The target is an ABM domain-containing protein from Aurantimonadaceae.

Target sequence: MIILSGTLKATDERLDALASAMRTVLEETRREAGCIVYSFARDVLEPGLLRIYEEWESRELLAAHVKTAHVAAWHKALAEAGGAEANLHLIEVSSVEDFG

Starting minibinder sequence: SVIAELRRVLEENRDVSIEELYEKVESVFRRYLEENGIEYDELLKTIFKGIFYMAFPEASNRPRAISNFLFYIELLLD

Every structure here is a computed model, and every effect on binding is predicted from such models rather than measured.

## Variant 1: Arg64

Problem: Arg64, in binder helix 4, lies against target Asn87 and hydrogen-bonds to it. Is p.Arg64Val harmful or helpful?

Solution: Neither, the prediction suggests, so the parent sequence stands. Valine only grazes target Ala86 and Asn87, which implies that the lost hydrogen bond contributes little.

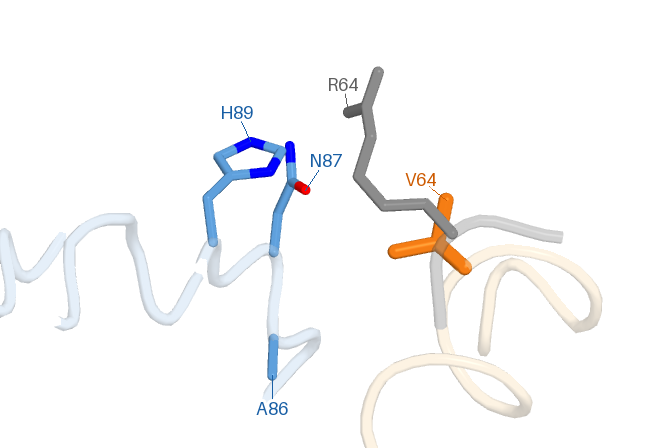
The change p.Arg64Val beside target Ala86, Asn87 and His89, with the old side chain gray, the new one orange and target residues blue. The close-ups each come from a single predicted structure, whose polar contacts are dashed; a bond that most other predictions lack is treated as absent in the text.

## Variant 2: Leu76

Problem: Leu76, in binder helix 4, brushes target Val66 and Lys67. Is p.Leu76Ile positive, negative or null for affinity?

Solution: Null, by prediction, and leucine stays. Ile76 makes a backbone hydrogen bond to target Lys67, and neighboring contacts shift. These similar hydrophobic residues probably serve equally well.

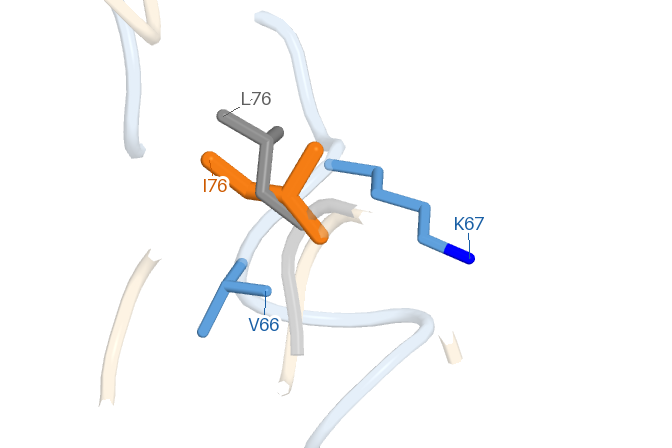
The change p.Leu76Ile beside target Val66 and Lys67.

## Variant 3: Pro57

Problem: Pro57, in binder helix 3, scarcely reaches target Ala84 and Glu85. Which way does p.Pro57Arg shift affinity?

Solution: Upward; predicted affinity rises, and this variant becomes the parent sequence. Arginine rests on target Ala79 and hydrogen-bonds to its backbone. Binder Glu58 gains a salt bridge to target Arg14, and binder Ser60 gains hydrogen bonds to target Glu85. Longer reach may help, as may freeing the adjoining loop from proline's rigidity.

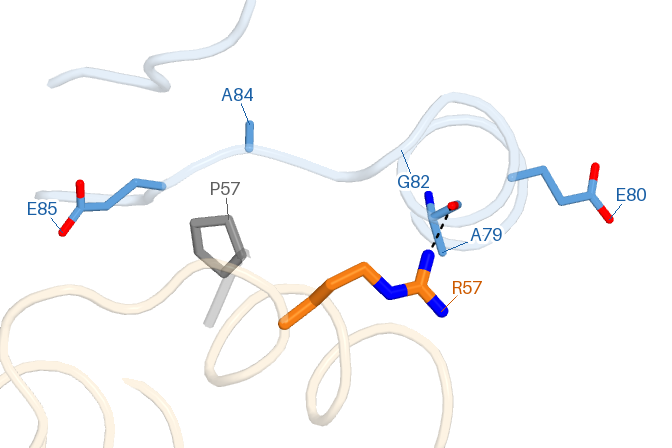
The change p.Pro57Arg beside target Ala79, Ala84 and Glu85.

## Variant 4: Asp78

Problem: Asp78, the binder's terminal residue, makes a backbone hydrogen bond to target Lys67. Does p.Asp78Gln make the binder less effective?

Solution: No; it is predicted to bind equally well, and aspartate stays. Glutamine keeps that bond and meets target Ala63, so the side chain's negative charge seems dispensable.

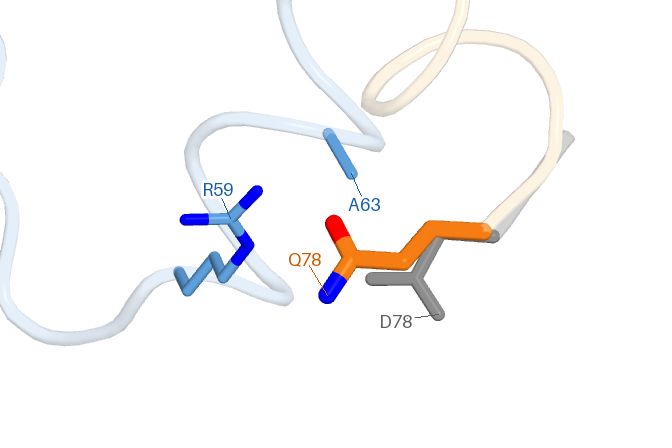
The change p.Asp78Gln beside target Arg59 and Ala63.

## Variant 5: Ile47

Problem: Ile47, in binder helix 3, sits against target Lys67 and Ala72. Does p.Ile47Ala harm or help?

Solution: It helps, according to the prediction, and joins the parent sequence. Alanine only skims target Ala72, but binder Tyr72 now meets target His75, and binder Leu76 meets target Lys67. Removing bulk plausibly lets helix 4 settle against the target, and alanine also favors helices.

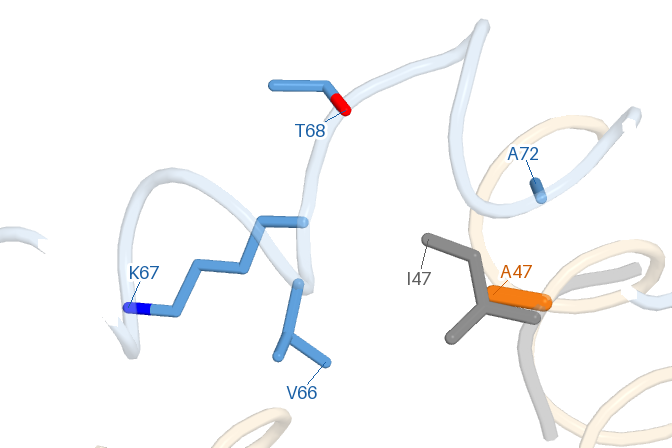
The change p.Ile47Ala beside target Val66, Lys67, Thr68 and Ala72.

## Variant 6: Phe71

Problem: Phe71, in binder helix 4, leans on target Leu90. Rate p.Phe71Gln as positive, negative or null for affinity.

Solution: Null, as modelled, so phenylalanine remains. Glutamine hardly reaches Leu90, and binder Asn68 loses a hydrogen bond to the backbone of target Ala86. Neither contact appears decisive.

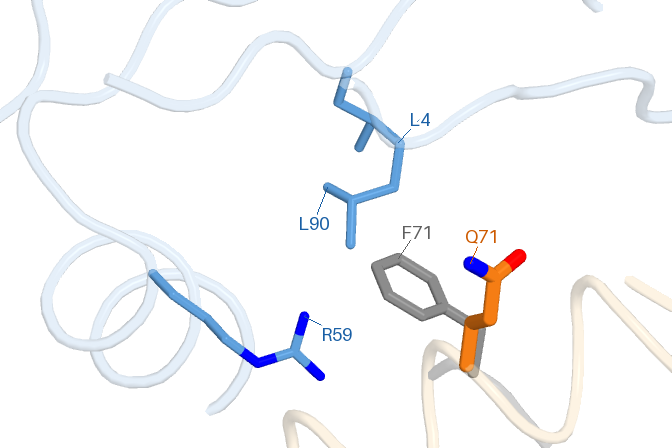
The change p.Phe71Gln beside target Leu4, Arg59 and Leu90.

## Variant 7: Arg57

Problem: Binder Arg57 now hydrogen-bonds to the backbone of target Ala79 and lies against target Gly82. In which direction does p.Arg57Lys move affinity?

Solution: Neither; predicted affinity is about unchanged, and arginine stays. Lysine reproduces both contacts, suggesting that either long, positively charged hydrogen-bond donor suits this end of the target helix.

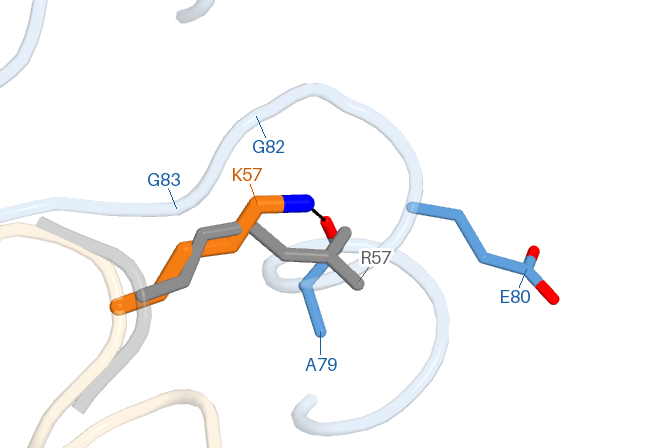
The change p.Arg57Lys beside target Ala79, Glu80, Gly82 and Gly83.

## Variant 8: Ala55

Problem: Ala55, in binder helix 3, has no consistent contact with the target. Does p.Ala55Leu render the binder less effective?

Solution: No, it is predicted to be far more effective, and the change enters the parent sequence. Leucine itself only brushes target Ala84 and Ala86. However, binder Met54 gains contact with target Ala79 and a backbone-to-backbone hydrogen bond with target Ala84, while binder Asn61 gains a backbone hydrogen bond to target Glu85. Although binder Thr46 and Glu58 lose some packing, the larger residue may seat its neighbors better.

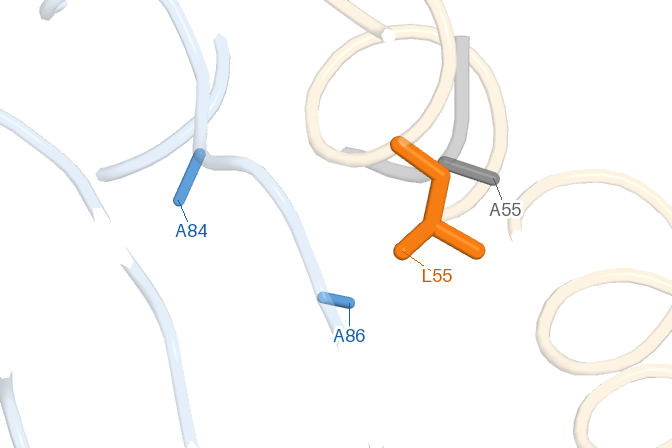
The change p.Ala55Leu beside target Ala84 and Ala86.

## Variant 9: Met54

Problem: Met54, in binder helix 3, nestles among target His75, Leu78 and Ala79, with its backbone bonded to target Ala84. Is p.Met54Ile harmful or helpful?

Solution: Very harmful, by prediction, so methionine stays. Isoleucine keeps the same partners, which leaves the drop unexplained by its own contacts. Elsewhere, binder Ile51 loses target His75 and binder Leu76 loses target Lys67, though other contacts form. Perhaps the branched side chain fits less well than flexible methionine.

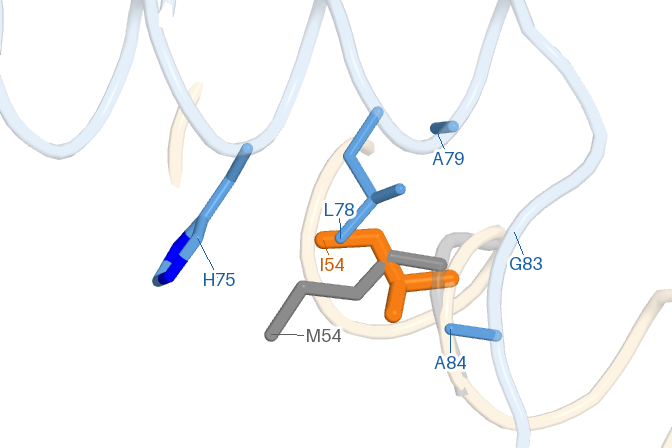
The change p.Met54Ile beside target His75, Leu78, Ala79 and Ala84.

## Variant 10: Met54

Problem: Binder Met54 offers a nonpolar side chain to target His75, Leu78 and Ala79. Is p.Met54Asn positive, negative or null for affinity?

Solution: Strongly negative, as computed, and the change is dropped. Asparagine hydrogen-bonds to His75 and keeps the contacts with target Leu78 and Ala84, but loses Ala79. Taken with isoleucine, this suggests that the patch needs methionine's length and shape as well as its hydrophobicity.

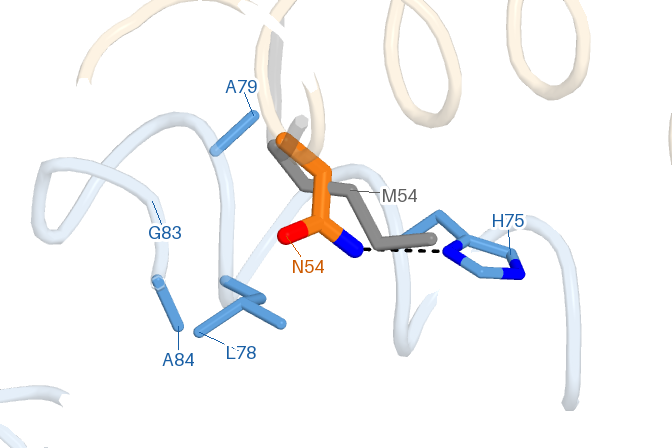
The change p.Met54Asn beside target His75, Leu78, Ala79 and Ala84.

## Variant 11: Phe71

Problem: The ring of binder Phe71 still rests on Leu90, in a target strand. Predict the direction in which p.Phe71Leu shifts affinity.

Solution: Neither direction; expected affinity holds, and the parent sequence stands. Leucine keeps the Leu90 contact, and binder Asn68 gains one with target Leu88. As with glutamine, the ring seems unnecessary.

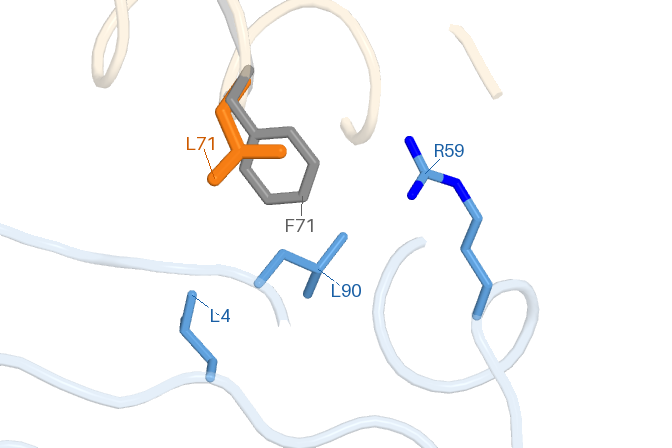
The change p.Phe71Leu beside target Leu4, Arg59 and Leu90.

## Variant 12: Tyr53

Problem: Tyr53, in binder helix 3, makes only glancing contact with target Ala79 and Gly83. Does p.Tyr53Gln leave the binder less effective?

Solution: Yes, far less effective in the prediction, so tyrosine remains. Glutamine still grazes Ala79, but binder Met54 loses its contact with that residue and its backbone bond to target Ala84. Tyrosine may therefore help by positioning its neighbor.

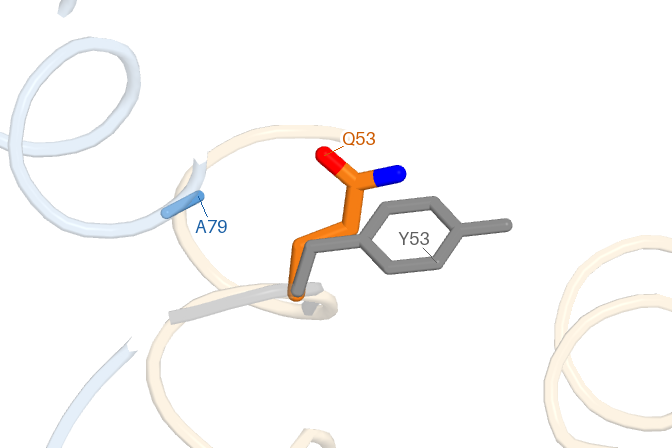
The change p.Tyr53Gln beside target Ala79.

## Variant 13: Asn61

Problem: Asn61, in the loop between binder helices 3 and 4, makes a backbone hydrogen bond to target Glu85. Does p.Asn61Phe help or harm?

Solution: Neither, as modelled, and asparagine stays. Phenylalanine lies along target Gly83, Ala84 and Glu85, while the hydrogen bonds from binder positions 60 and 61 to Glu85 disappear. The new packing may simply offset them.

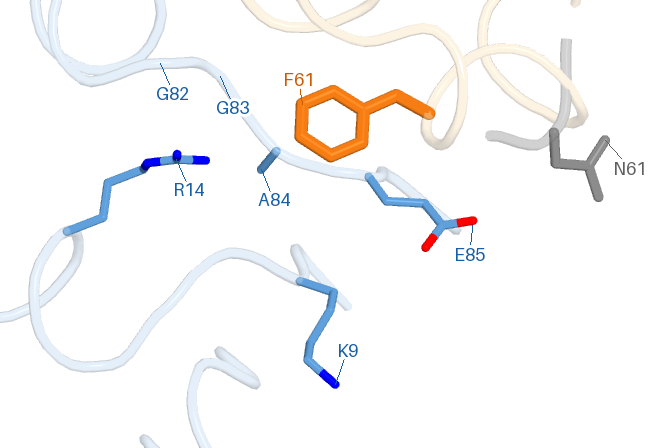
The change p.Asn61Phe beside target Gly83, Ala84 and Glu85, with the old binder superimposed on the new pose.

## Variant 14: Asp78

Problem: Binder Asp78 now forms a salt bridge with target Arg59, touches target Ala63 and keeps its backbone bond to target Lys67. Rate p.Asp78Tyr as positive, negative or null for affinity.

Solution: Null is the prediction, so the change is not kept. Tyrosine retains the backbone bond and spreads over target Arg59, Glu60 and Ala63, perhaps compensating for the lost salt bridge.

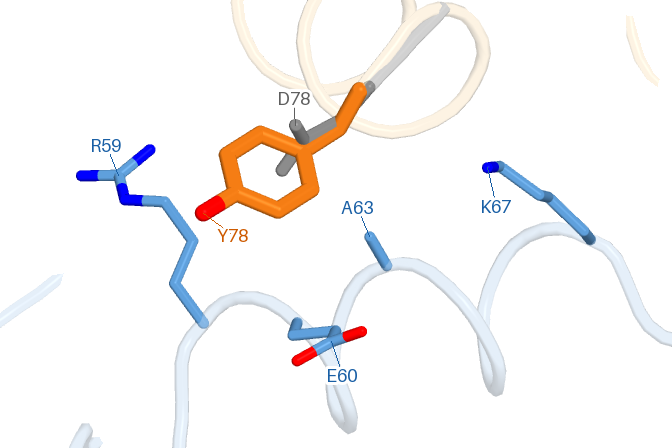
The change p.Asp78Tyr beside target Arg59, Glu60, Ala63 and Lys67.

## Variant 15: Tyr53

Problem: Binder Tyr53 lightly touches target Ala79 and Gly83. Which way does p.Tyr53Val move affinity?

Solution: Downward; predicted affinity drops sharply, and tyrosine is retained. Valine sits more firmly on Ala79, yet binder Met54 again loses target Ala79 and Ala84, and binder Asn61 loses its bond to target Glu85. Polar and hydrophobic replacements both fare badly, so the large aromatic ring probably supports this region.

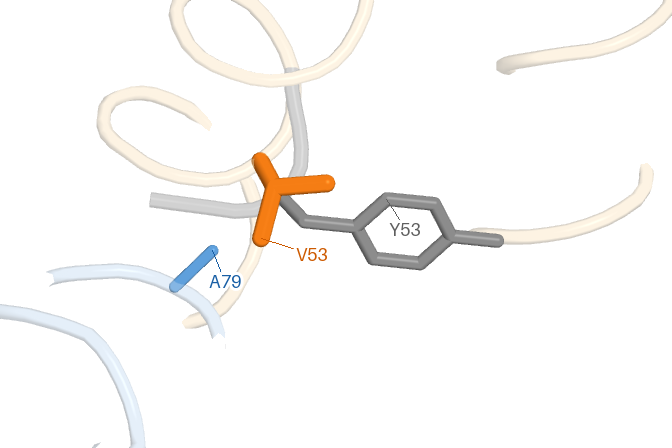
The change p.Tyr53Val beside target Ala79.

## Variant 16: Asp78

Problem: Binder Asp78 pairs with the positive charge of target Arg59 and also contacts target Ala63 and Lys67. Does p.Asp78Arg make the binder less effective?

Solution: No; computed binding is about equal, and the parent sequence stands. Arginine lies against Arg59 and Ala63, bringing like charges close, but forms a salt bridge with target Glu60. With both charges nearby, this chain end can apparently accommodate varied side chains.

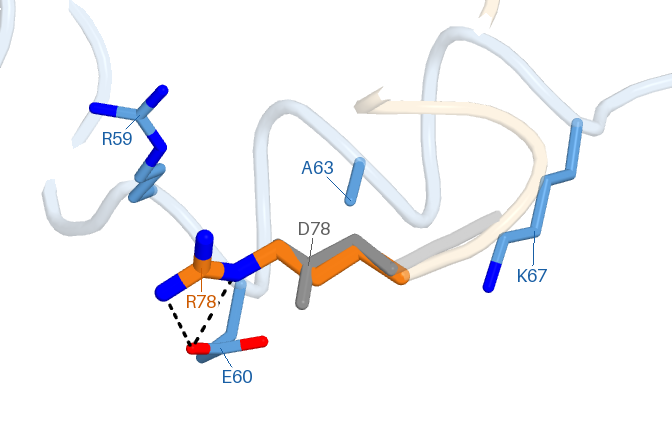
The change p.Asp78Arg beside target Arg59, Glu60, Ala63 and Lys67.

## What the target wants

The best design carries p.Ile47Ala + p.Ala55Leu + p.Pro57Arg and is predicted to bind far better than the starting sequence, with a confidently modelled interface.

Final sequence: SVIAELRRVLEENRDVSIEELYEKVESVFRRYLEENGIEYDELLKTAFKGIFYMLFREASNRPRAISNFLFYIELLLD

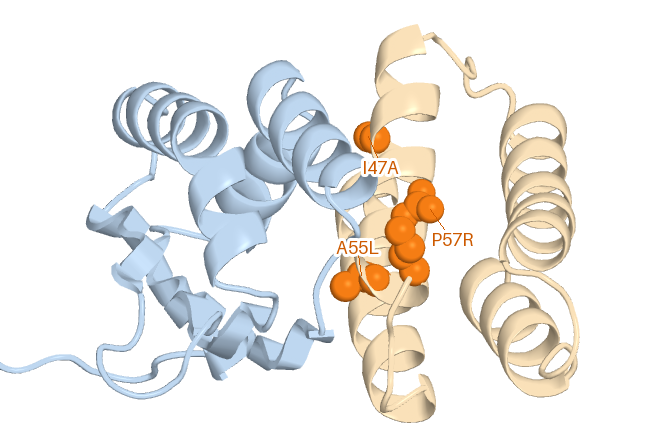
The whole final complex, with the target pale blue, the binder pale orange and the side chains that differ from the start as orange spheres.

The predictions favor a binder whose helix 3 fits closely against the target from His75 to Ala84. On the binder, that means flexible, hydrophobic methionine at 54, flanked by aromatic tyrosine at 53 and leucine at 55, both of which seem to matter more than their slight target contacts suggest. They also favor small alanine at 47 and arginine or lysine at 57, reaching the backbone of target Ala79.

Binder Glu58 and Ser60 add polar contacts with target Arg14 and Glu85, respectively, while binder Tyr72 and Leu75 supply packing from helix 4, though no variant tests these four. Binder positions 61, 64, 71, 76 and 78 tolerate the replacements tried without predicted gain. The predictions argue against bulky isoleucine at 47, alanine at 55, proline at 57, and giving up either the ring at 53 or the long, unbranched side chain at 54.